# Minibinder mutants against a transcriptional regulator

The target was a transcriptional regulator, or possibly one domain of it.

Target sequence: MEKLTHQEEEIMLVIWKKKRGIIKDFLEQLPEPQPPYTTVASIVKNLEKKGFLSSEKIGNTYLYIPRITQTEYKKKFLSGIVKSYFSNSYKEMVTFFAHEQKLSEEDLRQIIEMIERGKS

Starting binder sequence: SMEELKELLRKVALVFFQLGVMIFLAENRGESNLEEIKAELRKQKPKEIAKVRRFKRENSSDPEIRREVDEFIALIHSLARIMLTPNA

The two are predicted to dock like this:
């Protein structure tokens, strides 16, 4: 999963909230002063290129739909921290959580899955 | 030194990873303490970032340290935004 820029994240969060839409739908959700339409369109095209969105032509425009769920992205973001700062070593992370938190077996399994998916 | 920075960033990363995982699990389970955990992330974020910024100021002559700190702070801002935004 490719890393998103700040603007890409901001717009992707809008897209997940709207669930689907055209560029105008996403632009209207951004705070004032809104970026130009062409700036938003360029970012949305980059999100599609990165695999976050699919599109379908409707009339003279495109309808965009998420290909990656917000939940999946949250998991990937968390596992990226392990990869970047713990040498992708789940043993060190699991030891820390076991020592600092009284987590259930299910909680530990889900954390391990997050770490292992980050290794891909 | 860069080694001192890496140790600091690892410690701070653990704080945010822990809070991020707790938010993720609480949200997916519909736990009543979700908002308390989110509040803790909001509380800890400025405190932990201040430690990293202090290190940057004390080592400001090293451009690699400045770059690594800036990248780390940007990562933490993104993590907070992502995890504090409710699932759609």

All structures and binding effects here were inferred by computation, not observed.

## 1. Phe17 to Tyr, Gln18 to Asn, Leu79 to Gly, Arg81 to Asn

Binder Phe17 lay against target Leu78, Ile81, Val82, Met93 and Phe97. Gln18 touched target Phe97 and Gln101, Leu79 touched Phe77 and Ile81, and Arg81 met His6 and Leu13 and salt-bridged Glu9. For these mutations, the model expected binding to fall, so they were dropped. Tyr17 kept most contacts, but the three shortened side chains lost nearly all of theirs, the likelier cause.

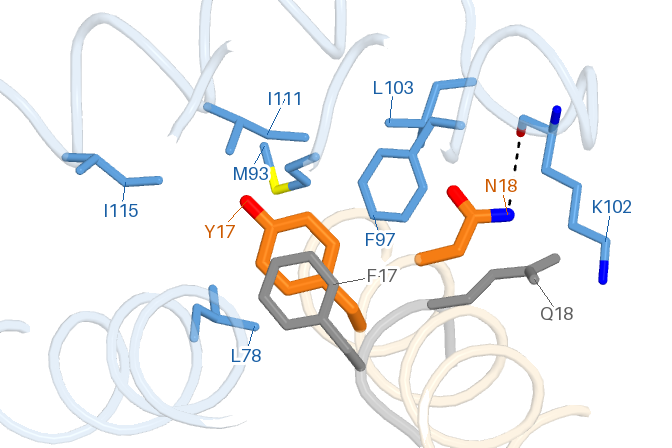
Phe17 to Tyr and Gln18 to Asn near target Leu78, Met93 and Phe97, with old side chains gray, new ones orange and target residues blue. Here and below, any dashes link polar atoms that lie close in one sampled model; the text counts only contacts that most of the models share.

## 2. Leu9 to Lys

Binder Leu9 rested on target Tyr85. Given lysine, the model expected essentially unaltered binding, and the parent sequence stayed. Lys9 still touched Tyr85, its hydrocarbon stem probably standing in for leucine.

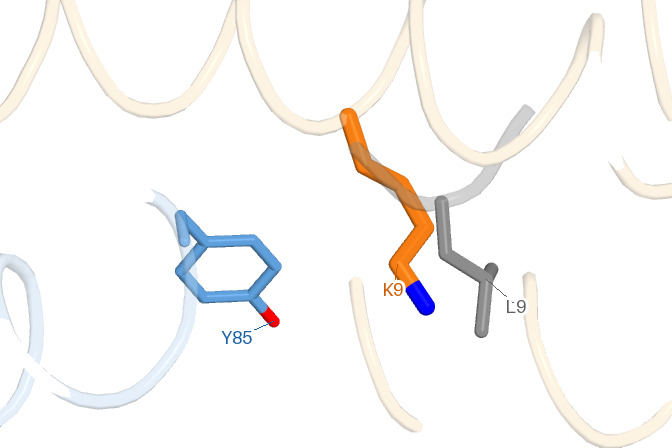
Leu9 to Lys beside target Tyr85.

## 3. Leu25 to Phe

Binder Leu25 grazed target Gln110. Phenylalanine was predicted to leave the interaction much as it was, and was not kept. The ring reached target Asp107, Gln110 and Ile111, a partly polar patch that may offer little reward for extra bulk.

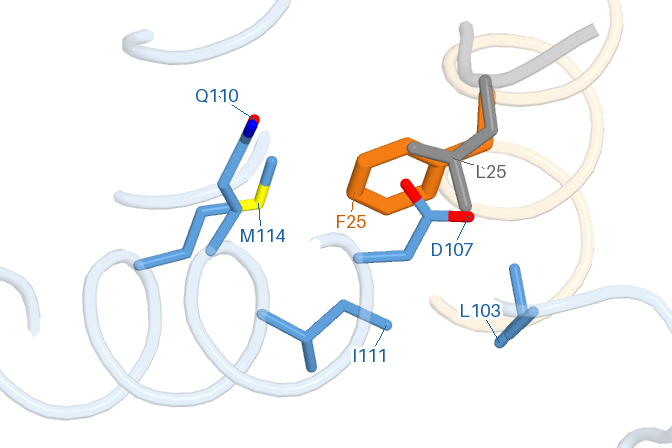
Leu25 to Phe near target Asp107, Gln110 and Ile111.

## 4. Gln18 to Ile

Binder Gln18 touched target Phe97 and Gln101. With isoleucine, the complex was predicted to form about as readily, so glutamine stayed. Ile18 retained only Phe97, suggesting that the amide was dispensable.

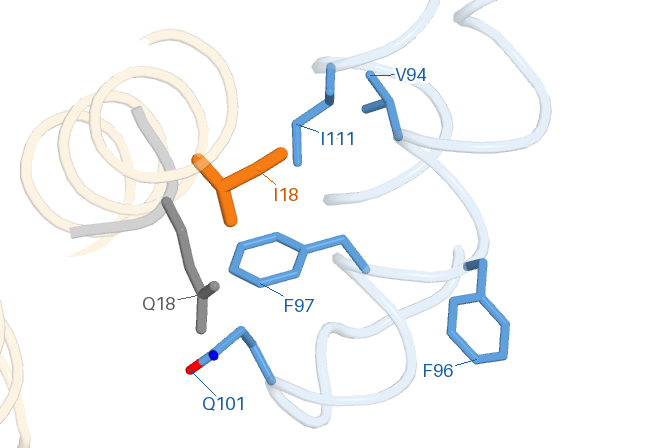
Gln18 to Ile near target Phe97 and Gln101.

## 5. Asn87 to Tyr

Binder Asn87, in the C-terminal loop, hydrogen-bonded to target Thr71 and Lys74. With tyrosine, the binder ended up binding worse in the model, and the mutation was discarded. Tyr87 lay against target Gln70, Thr71 and Lys74 but bonded only to Thr71. Added packing apparently could not replace the lost hydrogen bond.

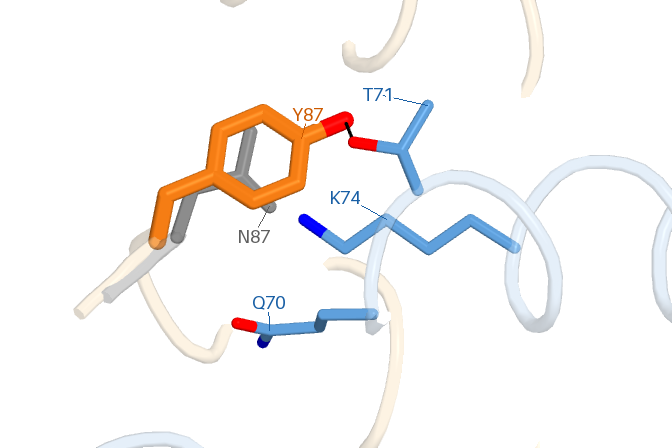
Asn87 to Tyr near target Gln70, Thr71 and Lys74.

## 6. Leu75 to Ile

Binder Leu75 sat against target Phe77 and Tyr85. For isoleucine, the model expected binding to hold, and the parent sequence was retained. Ile75 touched both rings, so either hydrophobic isomer seemed to fit.

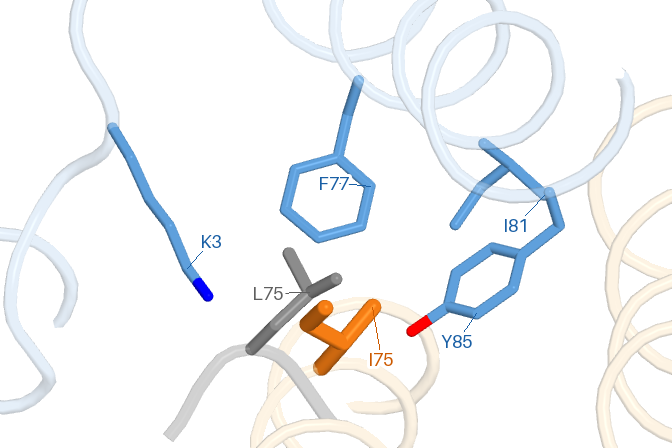
Leu75 to Ile near target Phe77 and Tyr85.

## 7. Met83 to Phe

Binder Met83, ending helix 3, touched target Lys74 and Leu78. Given phenylalanine, the model expected improved binding, and this mutant became the parent sequence. Phe83 kept both partners and added target Phe77. A rigid aromatic ring probably filled this hydrophobic site better than flexible methionine, although neighbouring residues lost some contacts.

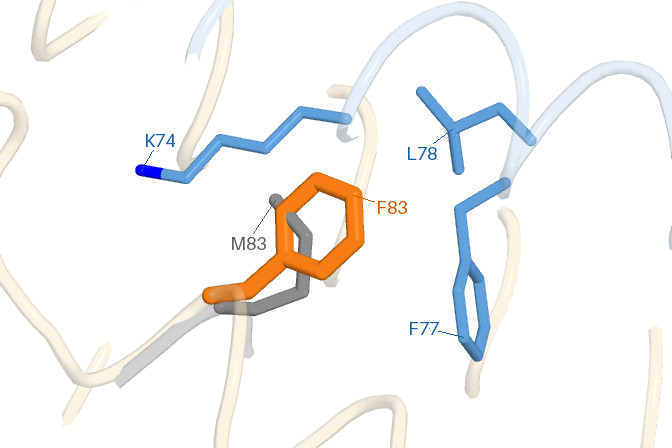
Met83 to Phe near target Lys74, Phe77 and Leu78.

## 8. Glu7 to Arg, Phe17 to Tyr, Met22 to Lys, Asn28 to Glu

Binder Glu7 had no lasting contact, Phe17 occupied the target's hydrophobic patch around Leu78 and Met93, and Met22 and Asn28 brushed target Leu103 and Thr71, respectively. Together the mutations strengthened the predicted interaction, and all were carried forward. Arg7 formed a salt bridge with target Glu100, and Glu28 with target Arg117. Tyr17 stayed in the patch, losing Phe97 and Ile111, while Lys22 grazed target Gln110. Better charge matching may have helped, but no mutation was tested alone.

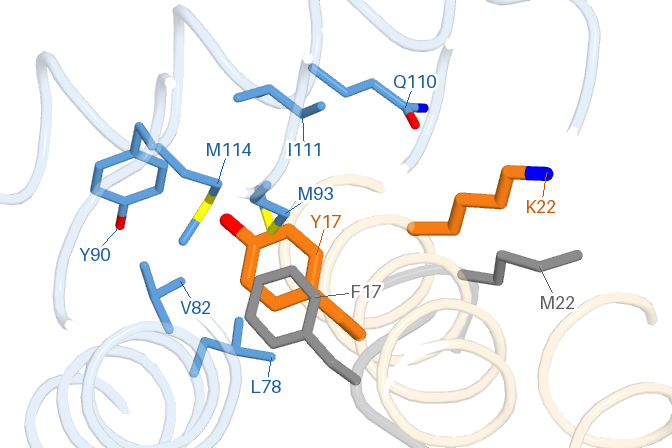
Phe17 to Tyr and Met22 to Lys near target Leu78, Met93 and Gln110.

## 9. Ala13 to Ile, Arg29 to Asn, Ile82 to Trp, Thr85 to Tyr

Binder Ala13 touched target Tyr85, and Arg29 salt-bridged target Glu113. Ile82 met target Glu9, Leu13, Tyr73 and Lys74, while Thr85 touched Leu13 and made backbone hydrogen bonds to Gln70 and Lys74. The mutant complex was predicted to form less readily, and the set was dropped. Ile13 and Trp82 gained contacts, but Asn29 lost the salt bridge and Tyr85 of the binder lost the Gln70 bond. Those losses, or crowding, may have outweighed the gains.

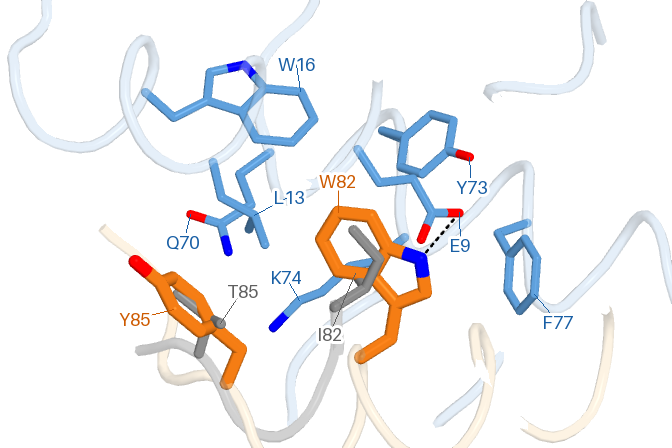
Ile82 to Trp and Thr85 to Tyr near target Glu9, Leu13, Trp16 and Lys74.

## 10. Lys11 to Arg, Arg29 to Trp, Phe83 to Ile, Pro86 to His

Binder Lys11 and Arg29 salt-bridged target Glu100 and Glu113, respectively. Phe83 touched target Lys74, Phe77 and Leu78, and the Pro86 backbone bonded to target Gln70. This mutant ended up a poorer predicted binder and was not kept. Both salt bridges and the backbone bond disappeared, and Ile83 missed Phe77. Any of these losses could have contributed.

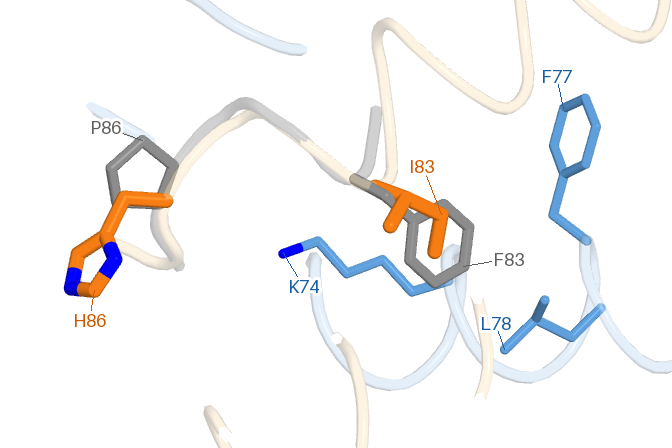
Phe83 to Ile and Pro86 to His near target Lys74, Phe77 and Leu78.

## 11. Arg7 to Phe

Binder Arg7 salt-bridged target Glu100. For phenylalanine, the model expected binding to hold, so arginine stayed. Phe7 lay on target Phe96 and Glu100, while binder Lys11 also lost its bridge to Glu100. Either aromatic packing compensated or these bridges mattered little.

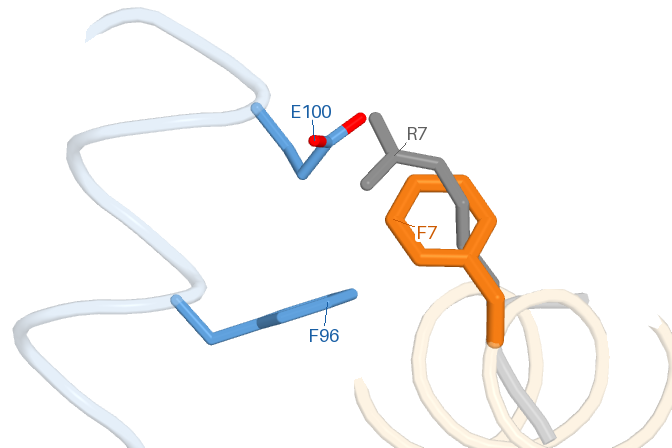
Arg7 to Phe near target Phe96 and Glu100.

## 12. Arg7 to Asp, Tyr17 to Arg, Lys22 to Glu, Glu28 to Asp

Binder Arg7 and Glu28 paired with target Glu100 and Arg117, respectively. Tyr17 touched target Leu78, Ile81, Val82 and Met93, and Lys22 skimmed target Gln110. Given these mutations, the model expected diminished binding, and the parent sequence stood. Both salt bridges vanished, Glu22 had no stable partner, and Arg17 kept only Ile81 and Met93. Placing a charge in that hydrophobic patch was plausibly part of the cost.

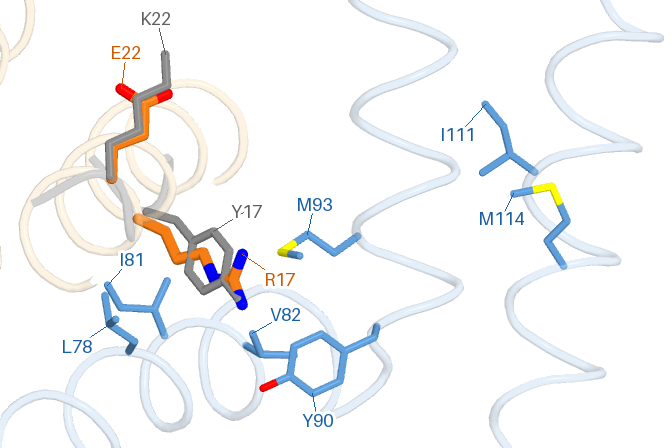
Tyr17 to Arg and Lys22 to Glu near target Leu78, Ile81, Val82 and Met93.

## 13. Gly20 to Phe, Leu79 to Tyr, Thr85 to Ser, Ala88 to Tyr

Binder Gly20 grazed target Leu78, and Leu79 touched target Phe77. Thr85 and Ala88 rested on target Leu13 and Trp16, respectively, and both made backbone hydrogen bonds. The mutations greatly weakened the predicted interaction and were discarded. Each new ring added contacts, but Ser85 lost its bonds, and binder Leu75 and Ser78 came away from target Phe77. The added bulk may have kept the helices from seating properly.

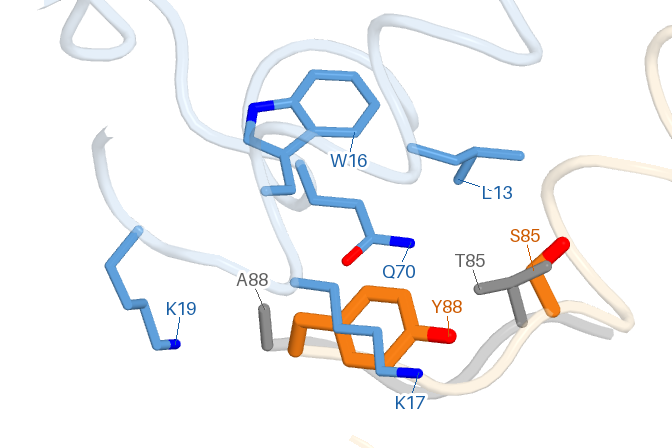
Ala88 to Tyr and Thr85 to Ser near target Leu13, Trp16, Lys17 and Gln70.

## 14. Lys22 to Ser, Phe24 to Trp, Glu28 to Thr, Phe72 to Trp

Binder Lys22 brushed target Gln110, and Phe24 touched target Thr71, Lys74, Lys75, Met114 and Arg117. Glu28 salt-bridged target Arg117, and Phe72 rested on target Tyr85. The complex was predicted to form far less readily, so the set was dropped. Thr28 lost the bridge, yet both tryptophans kept their predecessors' partners, and Ser22 and Trp24 gained hydrogen bonds. The contacts did not explain so large a fall.

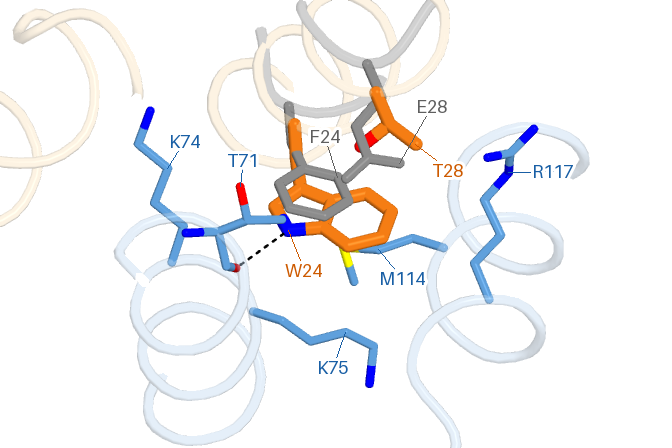
Phe24 to Trp and Glu28 to Thr near target Thr71, Lys74, Met114 and Arg117.

## 15. Ala13 to Asp

Binder Ala13 sat against target Tyr85. With aspartate, the binder ended up binding far worse in the model, and alanine stayed. Asp13 hydrogen-bonded to Tyr85, but binder Leu9 lost that ring and binder Arg10 lost its salt bridge to target Glu92. One hydrogen bond probably could not repay burying a charge beside hydrophobic residues.

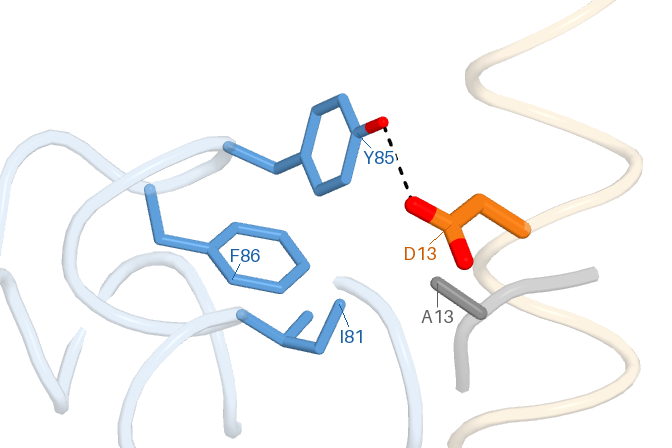
Ala13 to Asp near target Ile81, Tyr85 and Phe86.

## 16. Leu25 to Asp

In this parent sequence, binder Leu25 touched target Gln110, Glu113, Met114 and Arg117. For aspartate, the model expected binding to fall, and leucine was retained. Asp25 made no lasting contact, and binder Phe24 lost target Met114 and Arg117. Since phenylalanine had been tolerated, the site seemed to need a sizeable nonpolar side chain.

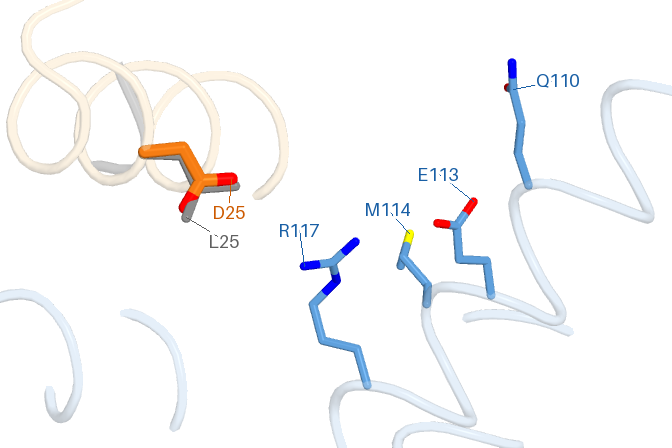
Leu25 to Asp near target Gln110, Glu113, Met114 and Arg117.

## The final design

The best design was mutant 8, carrying Glu7 to Arg, Phe17 to Tyr, Met22 to Lys, Asn28 to Glu and Met83 to Phe. It was predicted to bind far better than the starting binder, with a confidently modelled interface.

Final sequence: SMEELKRLLRKVALVFYQLGVKIFLAEERGESNLEEIKAELRKQKPKEIAKVRRFKRENSSDPEIRREVDEFIALIHSLARIFLTPNA

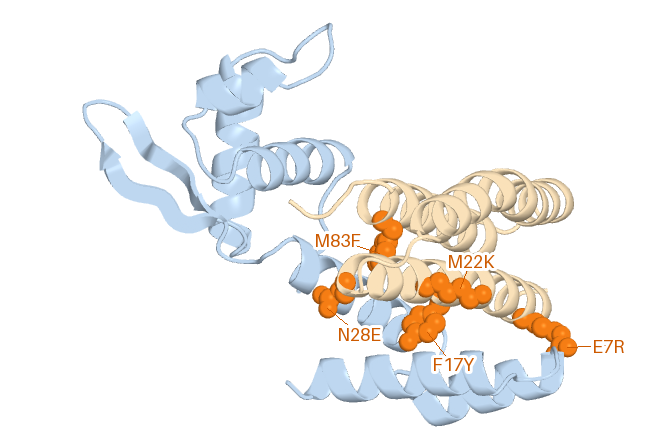
The final complex, with the target pale blue, the binder pale orange and side chains differing from the start as orange spheres.

## What the predictions favor

The predictions favor a hydrophobic core on binder helices 1 and 3. Single mutations supported phenylalanine at 83 against target Phe77 and Leu78, alanine at 13 against target Tyr85, and leucine or phenylalanine at 25. The modelled contacts also pointed to an aromatic at 17 and to keeping Val21, Phe24, Leu79 and Ile82.

Around that core, they favor binder Asn87 hydrogen-bonding to target Thr71 and Lys74. Less certainly, they favor binder Glu28, Arg29 and Arg81 opposite target Arg117, Glu113 and Glu9, respectively. Binder positions 7, 9, 18 and 75 each tolerated the single substitution tried.

The predictions argue against aspartate at 13 or 25, tyrosine at 87 and, more tentatively, arginine at 17. Shortening several contact residues or adding several large rings at once also fared poorly, even when the rings touched more of the target.